# A helical minibinder against Partner of sld5

The starting design was a 63-residue, three-helix minibinder modelled against Partner of sld5 from Anaeramoeba ignava. All structures and binding outcomes here came from prediction, and none was measured.

Target sequence: MNTEIGVELLKELQRTTEQLPKYDQSLVQKVIEETNRKQEQLHEMVKQKKYEDTISKTKLHILNYMIERNEQILTSYHLERGKKLIEMRWDFGSVIPNQIRENITQNEESFHHEYCQILEDYMNSLDLDLTQDHQPPSNDLYIEVRVLKDYGQIFIDGGQSIVELKKNSRLFLRRVDAENLIREGVLEHIISN

Starting binder: SELRLLRSLLLKGWAYLEIPERSDSPESRESAESKFRAMEREAGDNPRAQRVARRYRERFDAR

The two are predicted to dock like this:
């Protein structure tokens, strides 16, 4: 149930990659609440010292995996929305189209404004207008992968983010970040539906 | 380039702050602290990048 909620959140982003969909506060809150419940469950097991037998160790690993996966899903959702907000500056200038404004939160509008201000300050210091051919990376489809081997930390999103690959964990990665590692046998593409 | 660095820090700071407030726990706070330390390392000695990283750090600390 909780894993399915996180997958649903990312699927909606992928389905509407051309335009920014409405911020799904209900699903985001559900993922946060489930993460908090798993964290409480993990804390209680540690407090009761339930971590020495094999069954308890397995439960702790599963709980930690679910928490980490949910945290990555939430981060990826907001990062992808932020990228789309940045793209709007390059596509439409500093003014958010009314059609899109209905789909964003007040915090997202403030973020877009901050980006525009920093960009203008940067261009003013260089006496340049960099809006012409400078575009952020395009959004690729996210895929779910299983880590087949402990591989350590890798750089994703063109070197902008770090993710740790632990054996048997499940992650959502962009296809471009995952495909070479799938080819090498480090990751396995999980096809669900 | 400096613009790519500023974009990276703004996106990361945005993503780390926009997630609605979770329950206050040592593990949650330690994870967030690690992310902001990584942003500060990425900024290096670039003054504009340091200001961006500091801005998001201060907003996180105020929560």
């Amino acid at each position: 149930m909780n894993t399915e909620i996180g997958v649903e959140l990312l699927k909606e982003l992928q389905r509407t990659t051309e335009q920014l969909p409405k911020y799904d506060q209900s699903l985001v809150q559900k993922v946060i609440e489930e993460t908090n419940r798993k964290q409480e469950q993990l804390h209680e097991m540690v407090k009761q010292k339930k971590y020495e037998d094999t069954i308890s160790k397995t439960k702790l690993h599963i709980l930690n995996y679910m928490i980490e996966r949910n945290e990555q899903i939430l981060t990826s959702y907001h990062l992808e929305r932020g990228k789309k907000l940045i793209e709007m500056r390059w596509d439409f200038g500093s003014v958010i189209p009314n059609q899109i404004r209905e789909n964003i939160t007040q915090n997202e509008e403030s973020f877009h404004h901050e980006y525009c201000q920093i960009l203008e300050d940067y261009m003013n210091s260089l006496d340049l207008d960099l809006t012409q051919d400078h575009q952020p990376p395009s959004n690729d489809l996210y895929i779910e992968v299983r880590v087949l081997k402990d591989y350590g930390q890798i750089f994703i999103d063109g070197g902008q983010s770090i993710v740790e690959l632990k054996k048997n964990s499940r992650l959502f990665l962009r296809r471009v970040d995952a495909e070479n590692l799938i080819r090498e046998g480090v990751l396995e593409h999980i096809i669900s539906n | 380039s400096e613009l790519r660095l500023l974009r990276s820090l703004l996106l990361k700071g945005w993503a780390y702050l926009e997630i609605p407030e979770r329950s206050d726990s040592p593990e949650s706070r330690e994870s967030a602290e690690s992310k902001f330390r990584a942003m500060e390392r990425e900024a290096g000695d670039n003054p504009r990048a340091q200001r961006v990283a500091r801005r998001y750090r201060e907003r996180f600390d105020a929560r």

The binder's first helix lay along a largely helical face of the target. Its Leu3 and Leu10 covered the target's Tyr115, Ile118, Leu119 and Tyr122, while its Leu11 rested on target Gly82, Lys83 and Ile86. Binder Trp14 lay against target Asn107, Glu108 and Phe111 and hydrogen-bonded to the backbone of His78. Salt bridges joined binder Arg22 to target Glu71, and binder Arg59 to target Glu114.

Each variant was made from the template, meaning the best design so far, and compared with it. Substitutions always refer to the binder.

## The first helix near target Ile86 and His78

With R7Y, computed binding went down. Binder Arg7 had only grazed target Lys83 and Ile86, whereas the tyrosine settled against Ile86. Binder Trp14 meanwhile gained packing on target His78 and Gly82 but lost its backbone hydrogen bond and its contact with Asn107. That exchange may have cost more than the new ring supplied.

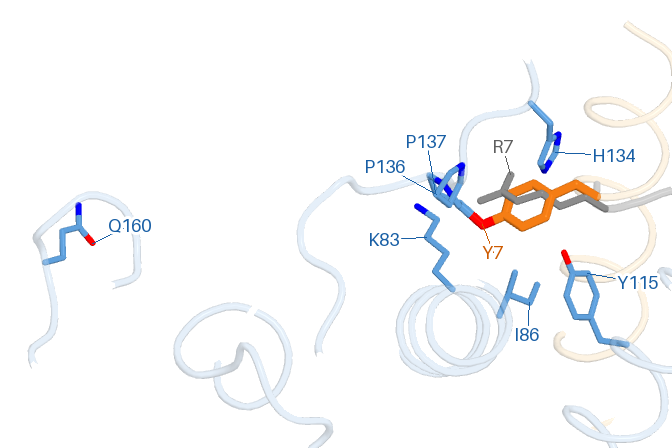
R7Y near target Lys83 and Ile86, with the old side chain in gray, the new one in orange and target residues in blue. Here and below, any dashes link polar atoms that lie close in one sampled model; the discussion ignores those that don't recur across predictions.

The combination R7Q, L11F, E18N and E27M was disfavored by the calculation. No reliable binding geometry emerged, so there were no new contacts to read. Phenylalanine may have been too bulky for Leu11's place against target Gly82, but that substitution was not tested alone.

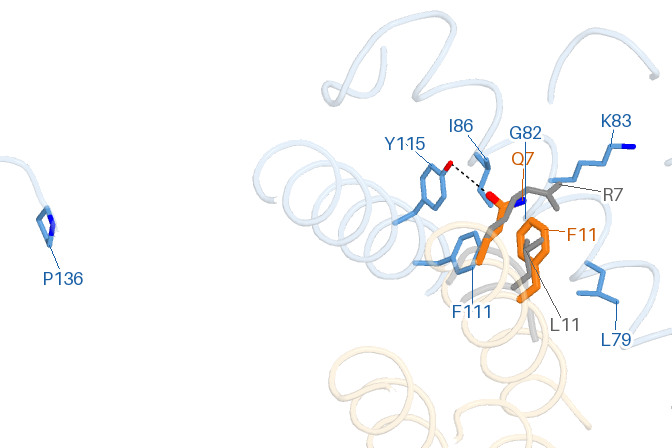
L11F and R7Q near target Gly82, Lys83, Ile86 and Phe111.

E18D left predicted affinity about level. Binder Glu18 had rested on target His78 and Asn107, and the shorter aspartate only brushed His78, while binder Arg7 moved against target Ile86. The glutamate's extra reach apparently mattered little, and the starting design remained the template.

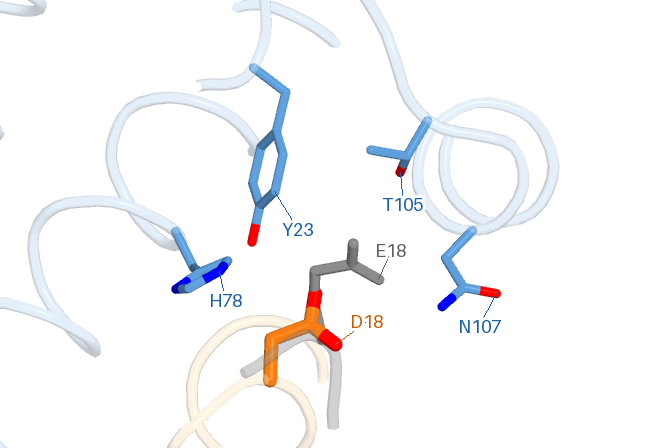
E18D beside target His78 and Asn107.

## The second helix and target Glu68 and Glu71

The S31R variant was predicted to bind more tightly and became the template. Binder Ser31, on the second helix, had scarcely reached target Glu71. Arginine formed a salt bridge with it and lay against Glu68, and binder Arg7 again met target Ile86. A long, positive side chain seemed well suited to this acidic patch.

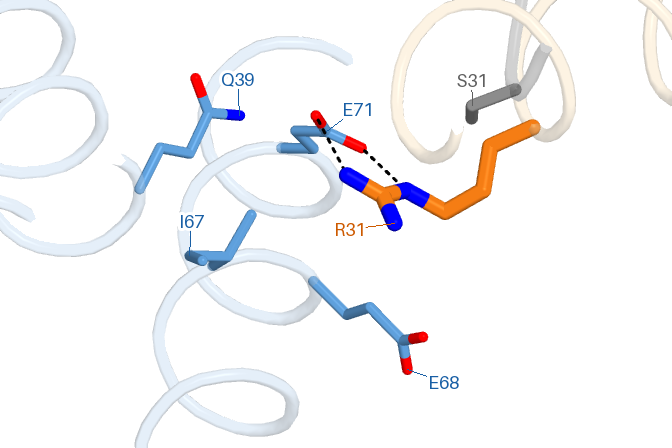
S31R facing target Glu68 and Glu71.

Predicted affinity decreased with R31N. The shorter, neutral asparagine made no lasting contact with the target, and binder Tyr16 also left target Thr75. Together with the serine result, this suggested that position 31 needed reach, positive charge or both.

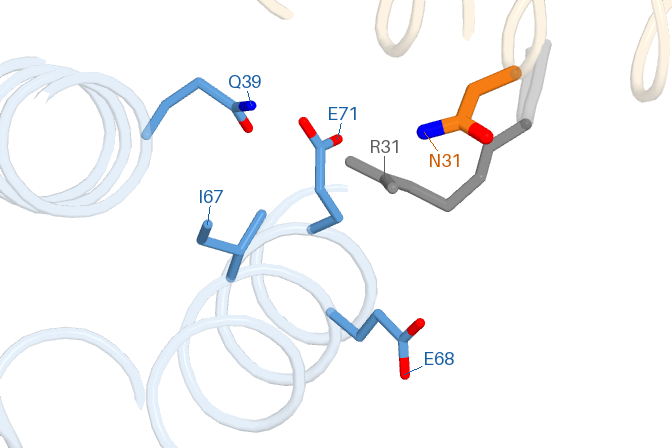
R31N facing target Glu68 and Glu71.

## Along the first helix, from target Tyr122 to Leu74

E2N, L10F, W14I and R22E together were far inferior by the score. Binder Asn2 kept its predecessor's contact with target Tyr122, and Phe10 added target Phe111 and Glu114 to the leucine's partners. Binder Ile14 touched target Asn107 and Phe111 but gave up His78, Gly82 and Glu108. Binder Arg22 had paired with target Glu40 in the template, and reversing its charge removed that bridge, leaving a backbone hydrogen bond with target Asn36. Any of these changes could have contributed.

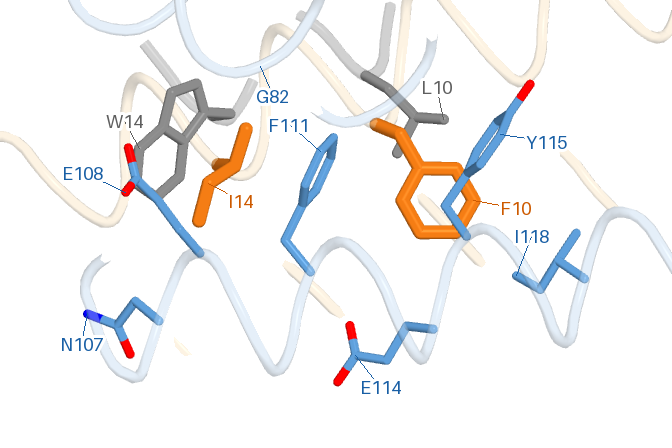
W14I and L10F near target Asn107, Phe111, Tyr115 and Ile118.

Computed binding also fell with I19Q, R22M, R31D and R48K, and the binder shifted on the target. Its Gln19 traded nonpolar packing for a hydrogen bond to target Thr75, its Met22 lay on target Ile32, Thr35, Glu71 and Leu74, and its Lys48 preserved a hydrogen bond to target Ser125. Binder Asp31 lost hold of the acidic patch, a plausible cost given the R31N result.

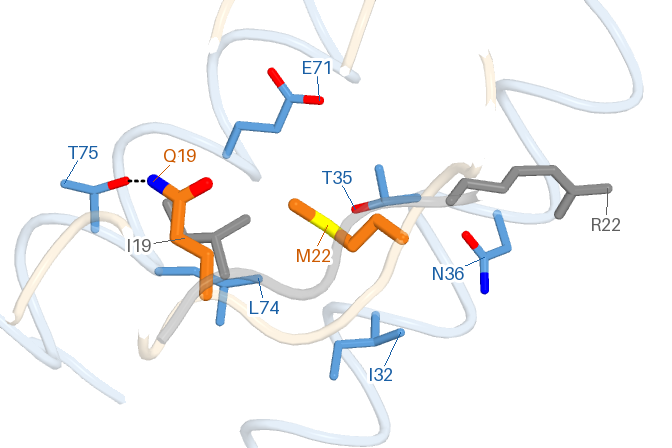
R22M and I19Q near target Ile32, Leu74 and Thr75, with the old binder laid onto the new pose.

A variant carrying L3F, L6S, L11K and R31M was strongly disfavored by the calculation, which could not place it confidently. All three leucines had packed on nonpolar target residues, including Ile86, Ile118 and Tyr122. Putting a charge at position 11 and removing the Arg31 salt bridge were both plausible, though unseparated, causes.

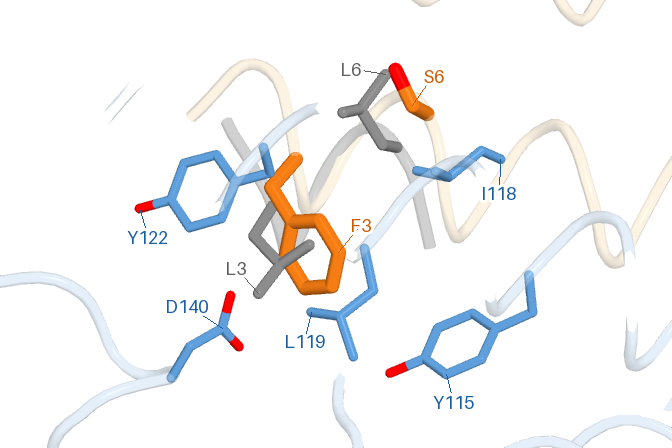
L3F and L6S near target Ile118, Leu119 and Tyr122.

Pairing E18D with R22M made little difference to predicted affinity. Binder Asp18 hydrogen-bonded to target His78 in place of Asn107. Binder Met22 exchanged the bridge to target Glu40 for packing on Thr35, Glu71 and Leu74. Both positions seemed to tolerate alternatives, and the S31R design stayed the template.

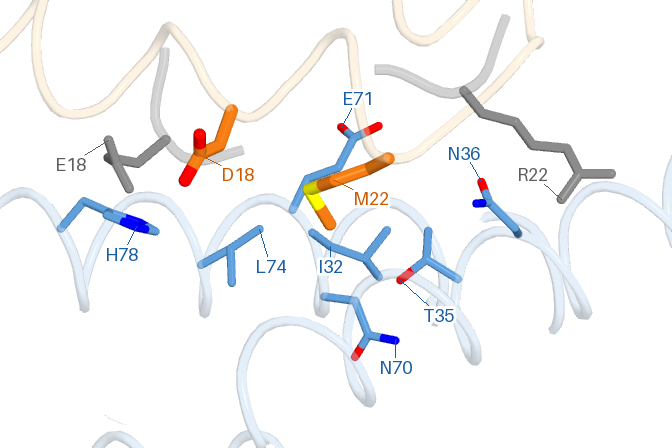
R22M and E18D near target Thr35, Leu74 and His78, with the old binder laid onto the new pose.

With L6E and W14L, computed binding went up, and both were carried forward. Binder Glu6 still lay on target Ile118, presumably through the nonpolar stem of its side chain. Binder Leu14 kept target Glu108 and Phe111, released His78 and Gly82, and added Asn107. The smaller residue may have let the helix settle differently, since binder Leu10 reached target Phe111 and binder Glu18 hydrogen-bonded to target Thr105. Neither substitution was isolated.

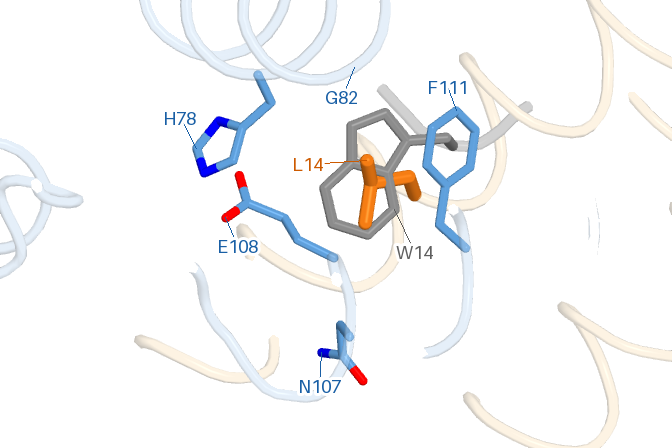
W14L among target His78, Asn107, Glu108 and Phe111.

## The flanks around target Glu71, Glu114 and Asn107

E21Q with K35R proved superior by the score and gave the next template. Binder Lys35 had hardly touched target Glu71, but arginine formed a salt bridge there as the binder shifted position. Binder Gln21 lost the glutamate's hydrogen bond to target Asn107. The new charge pair was the more obvious explanation, although the two changes were not tested apart.

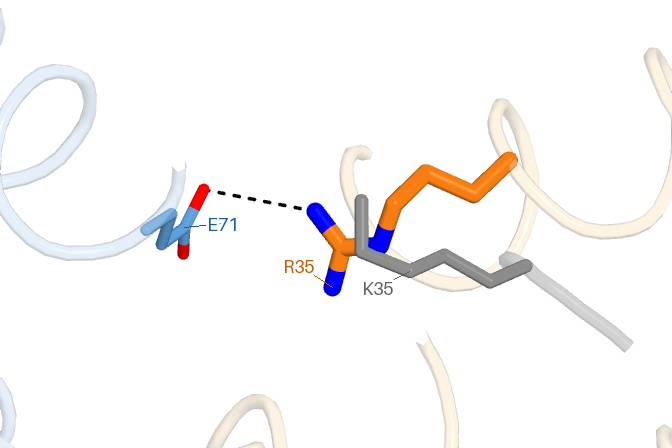
K35R beside target Glu71.

The variant with E6D, E27L, R48G and R59V was predicted to bind more weakly. Binder Asp6 and Leu27 retained the contacts with target Ile118 and Leu42, respectively. On the third helix, glycine and valine could not replace the salt bridges from binder Arg48 to target Asp121 and from binder Arg59 to target Glu114. Binder Tyr56 lost Glu114 too, so reduced polar pairing on this flank was a likely cause.

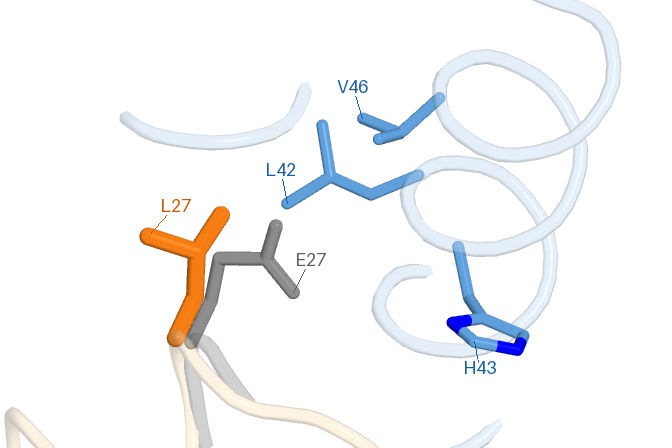
E27L near target Leu42, His43 and Val46.

Predicted affinity increased with P20A, S25T, R37A and M39L, which all entered the template. Binder Ala20 gave up the proline's packing on target Ile32 and Thr35. In the binder's loop, Thr25 only skimmed target Asn36, where serine had rested on His43. Positions 37 and 39 made no stable target contact before or after. These contacts did not explain the gain, though alanine and leucine generally suit helices and may have steadied the fold.

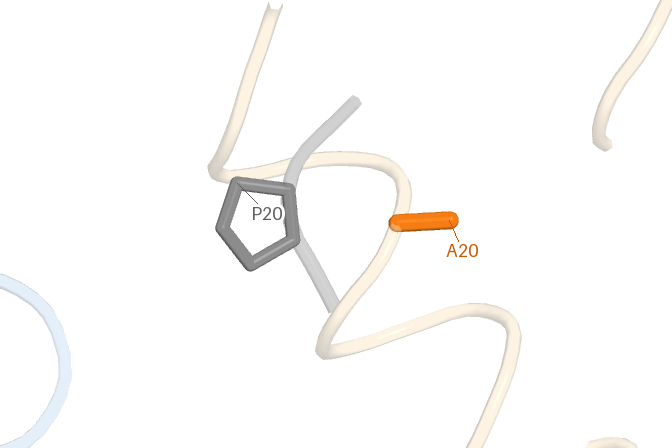
P20A, with the old binder laid onto the new pose and no target residue close enough to be drawn.

L14H with R35A lowered computed binding. Binder His14 touched the same target residues as leucine had, though with a more polar ring. Binder Ala35 lost both the salt bridge to target Glu71 and a hydrogen bond to Thr75, and binder Arg31 lost its bridge to target Glu68. This again pointed to the acidic patch, without clearing the histidine.

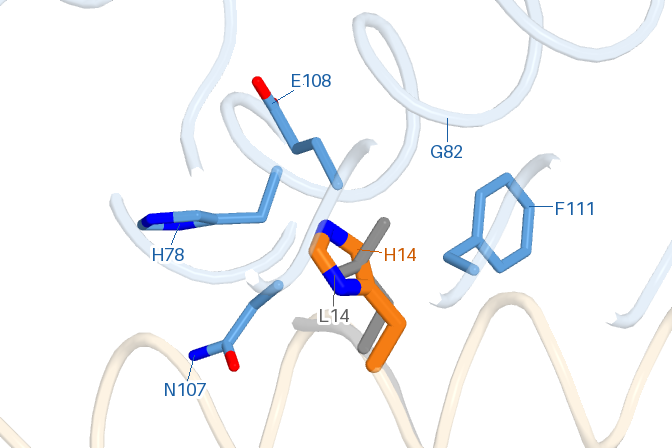
L14H near target Asn107, Glu108 and Phe111.

For L11R, K12F, Q21R and R35F, predicted affinity dropped sharply, and no dependable docked arrangement was found. In the template, binder Leu11 had sat against target Ile86 and Phe111, and binder Lys12 had just grazed target Leu79. Binder Gln21 had hydrogen-bonded to target Asn107, and binder Arg35 had paired with target Glu71. Charging a nonpolar site while deleting a salt bridge could account for the loss.

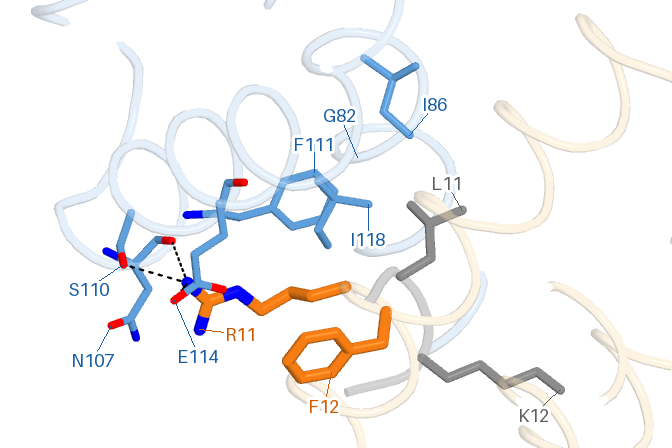
L11R and K12F, with target Gly82, Ile86 and Phe111 among the residues drawn.

## What the target asks of a binder

The best design carried L6E, W14L, P20A, E21Q, S25T, S31R, K35R, R37A and M39L. The calculation favored it far above the start and modelled its interface confidently.

Final binder: SELRLERSLLLKGLAYLEIAQRSDTPESRERAESRFAALEREAGDNPRAQRVARRYRERFDAR

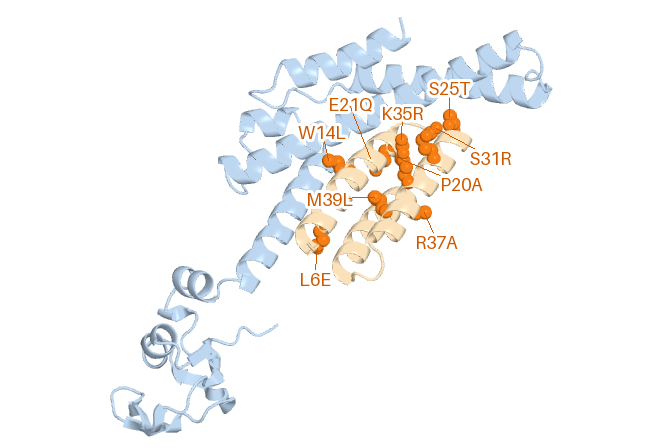
The final complex, with the target in pale blue, the binder in pale orange and side chains that differ from the start as orange spheres.

The predictions favored a nonpolar stripe on the binder's first helix, with leucines at 3, 10, 11 and 14 covering target Tyr122, Ile118, Tyr115, Phe111 and Ile86. Position 14 did not need a large ring. Beside the stripe, binder Glu18 and Gln21 supplied hydrogen bonds around target Asn107, although positions 18 and 22 tolerated other side chains.

They also favored long, positive side chains on the flanks: binder Arg31 and Arg35 facing target Glu68 and Glu71, and binder Arg55 and Arg59 facing target Glu114. Arg31 had the firmest support, because single substitutions tested it. The predictions argued against short, neutral or acidic replacements for the arginines at 31, 35 and 59, and against tyrosine at 7. Aromatic or positive residues at 11 also looked best avoided, since every variant replacing Leu11 lacked a confident placement, though each carried other substitutions too.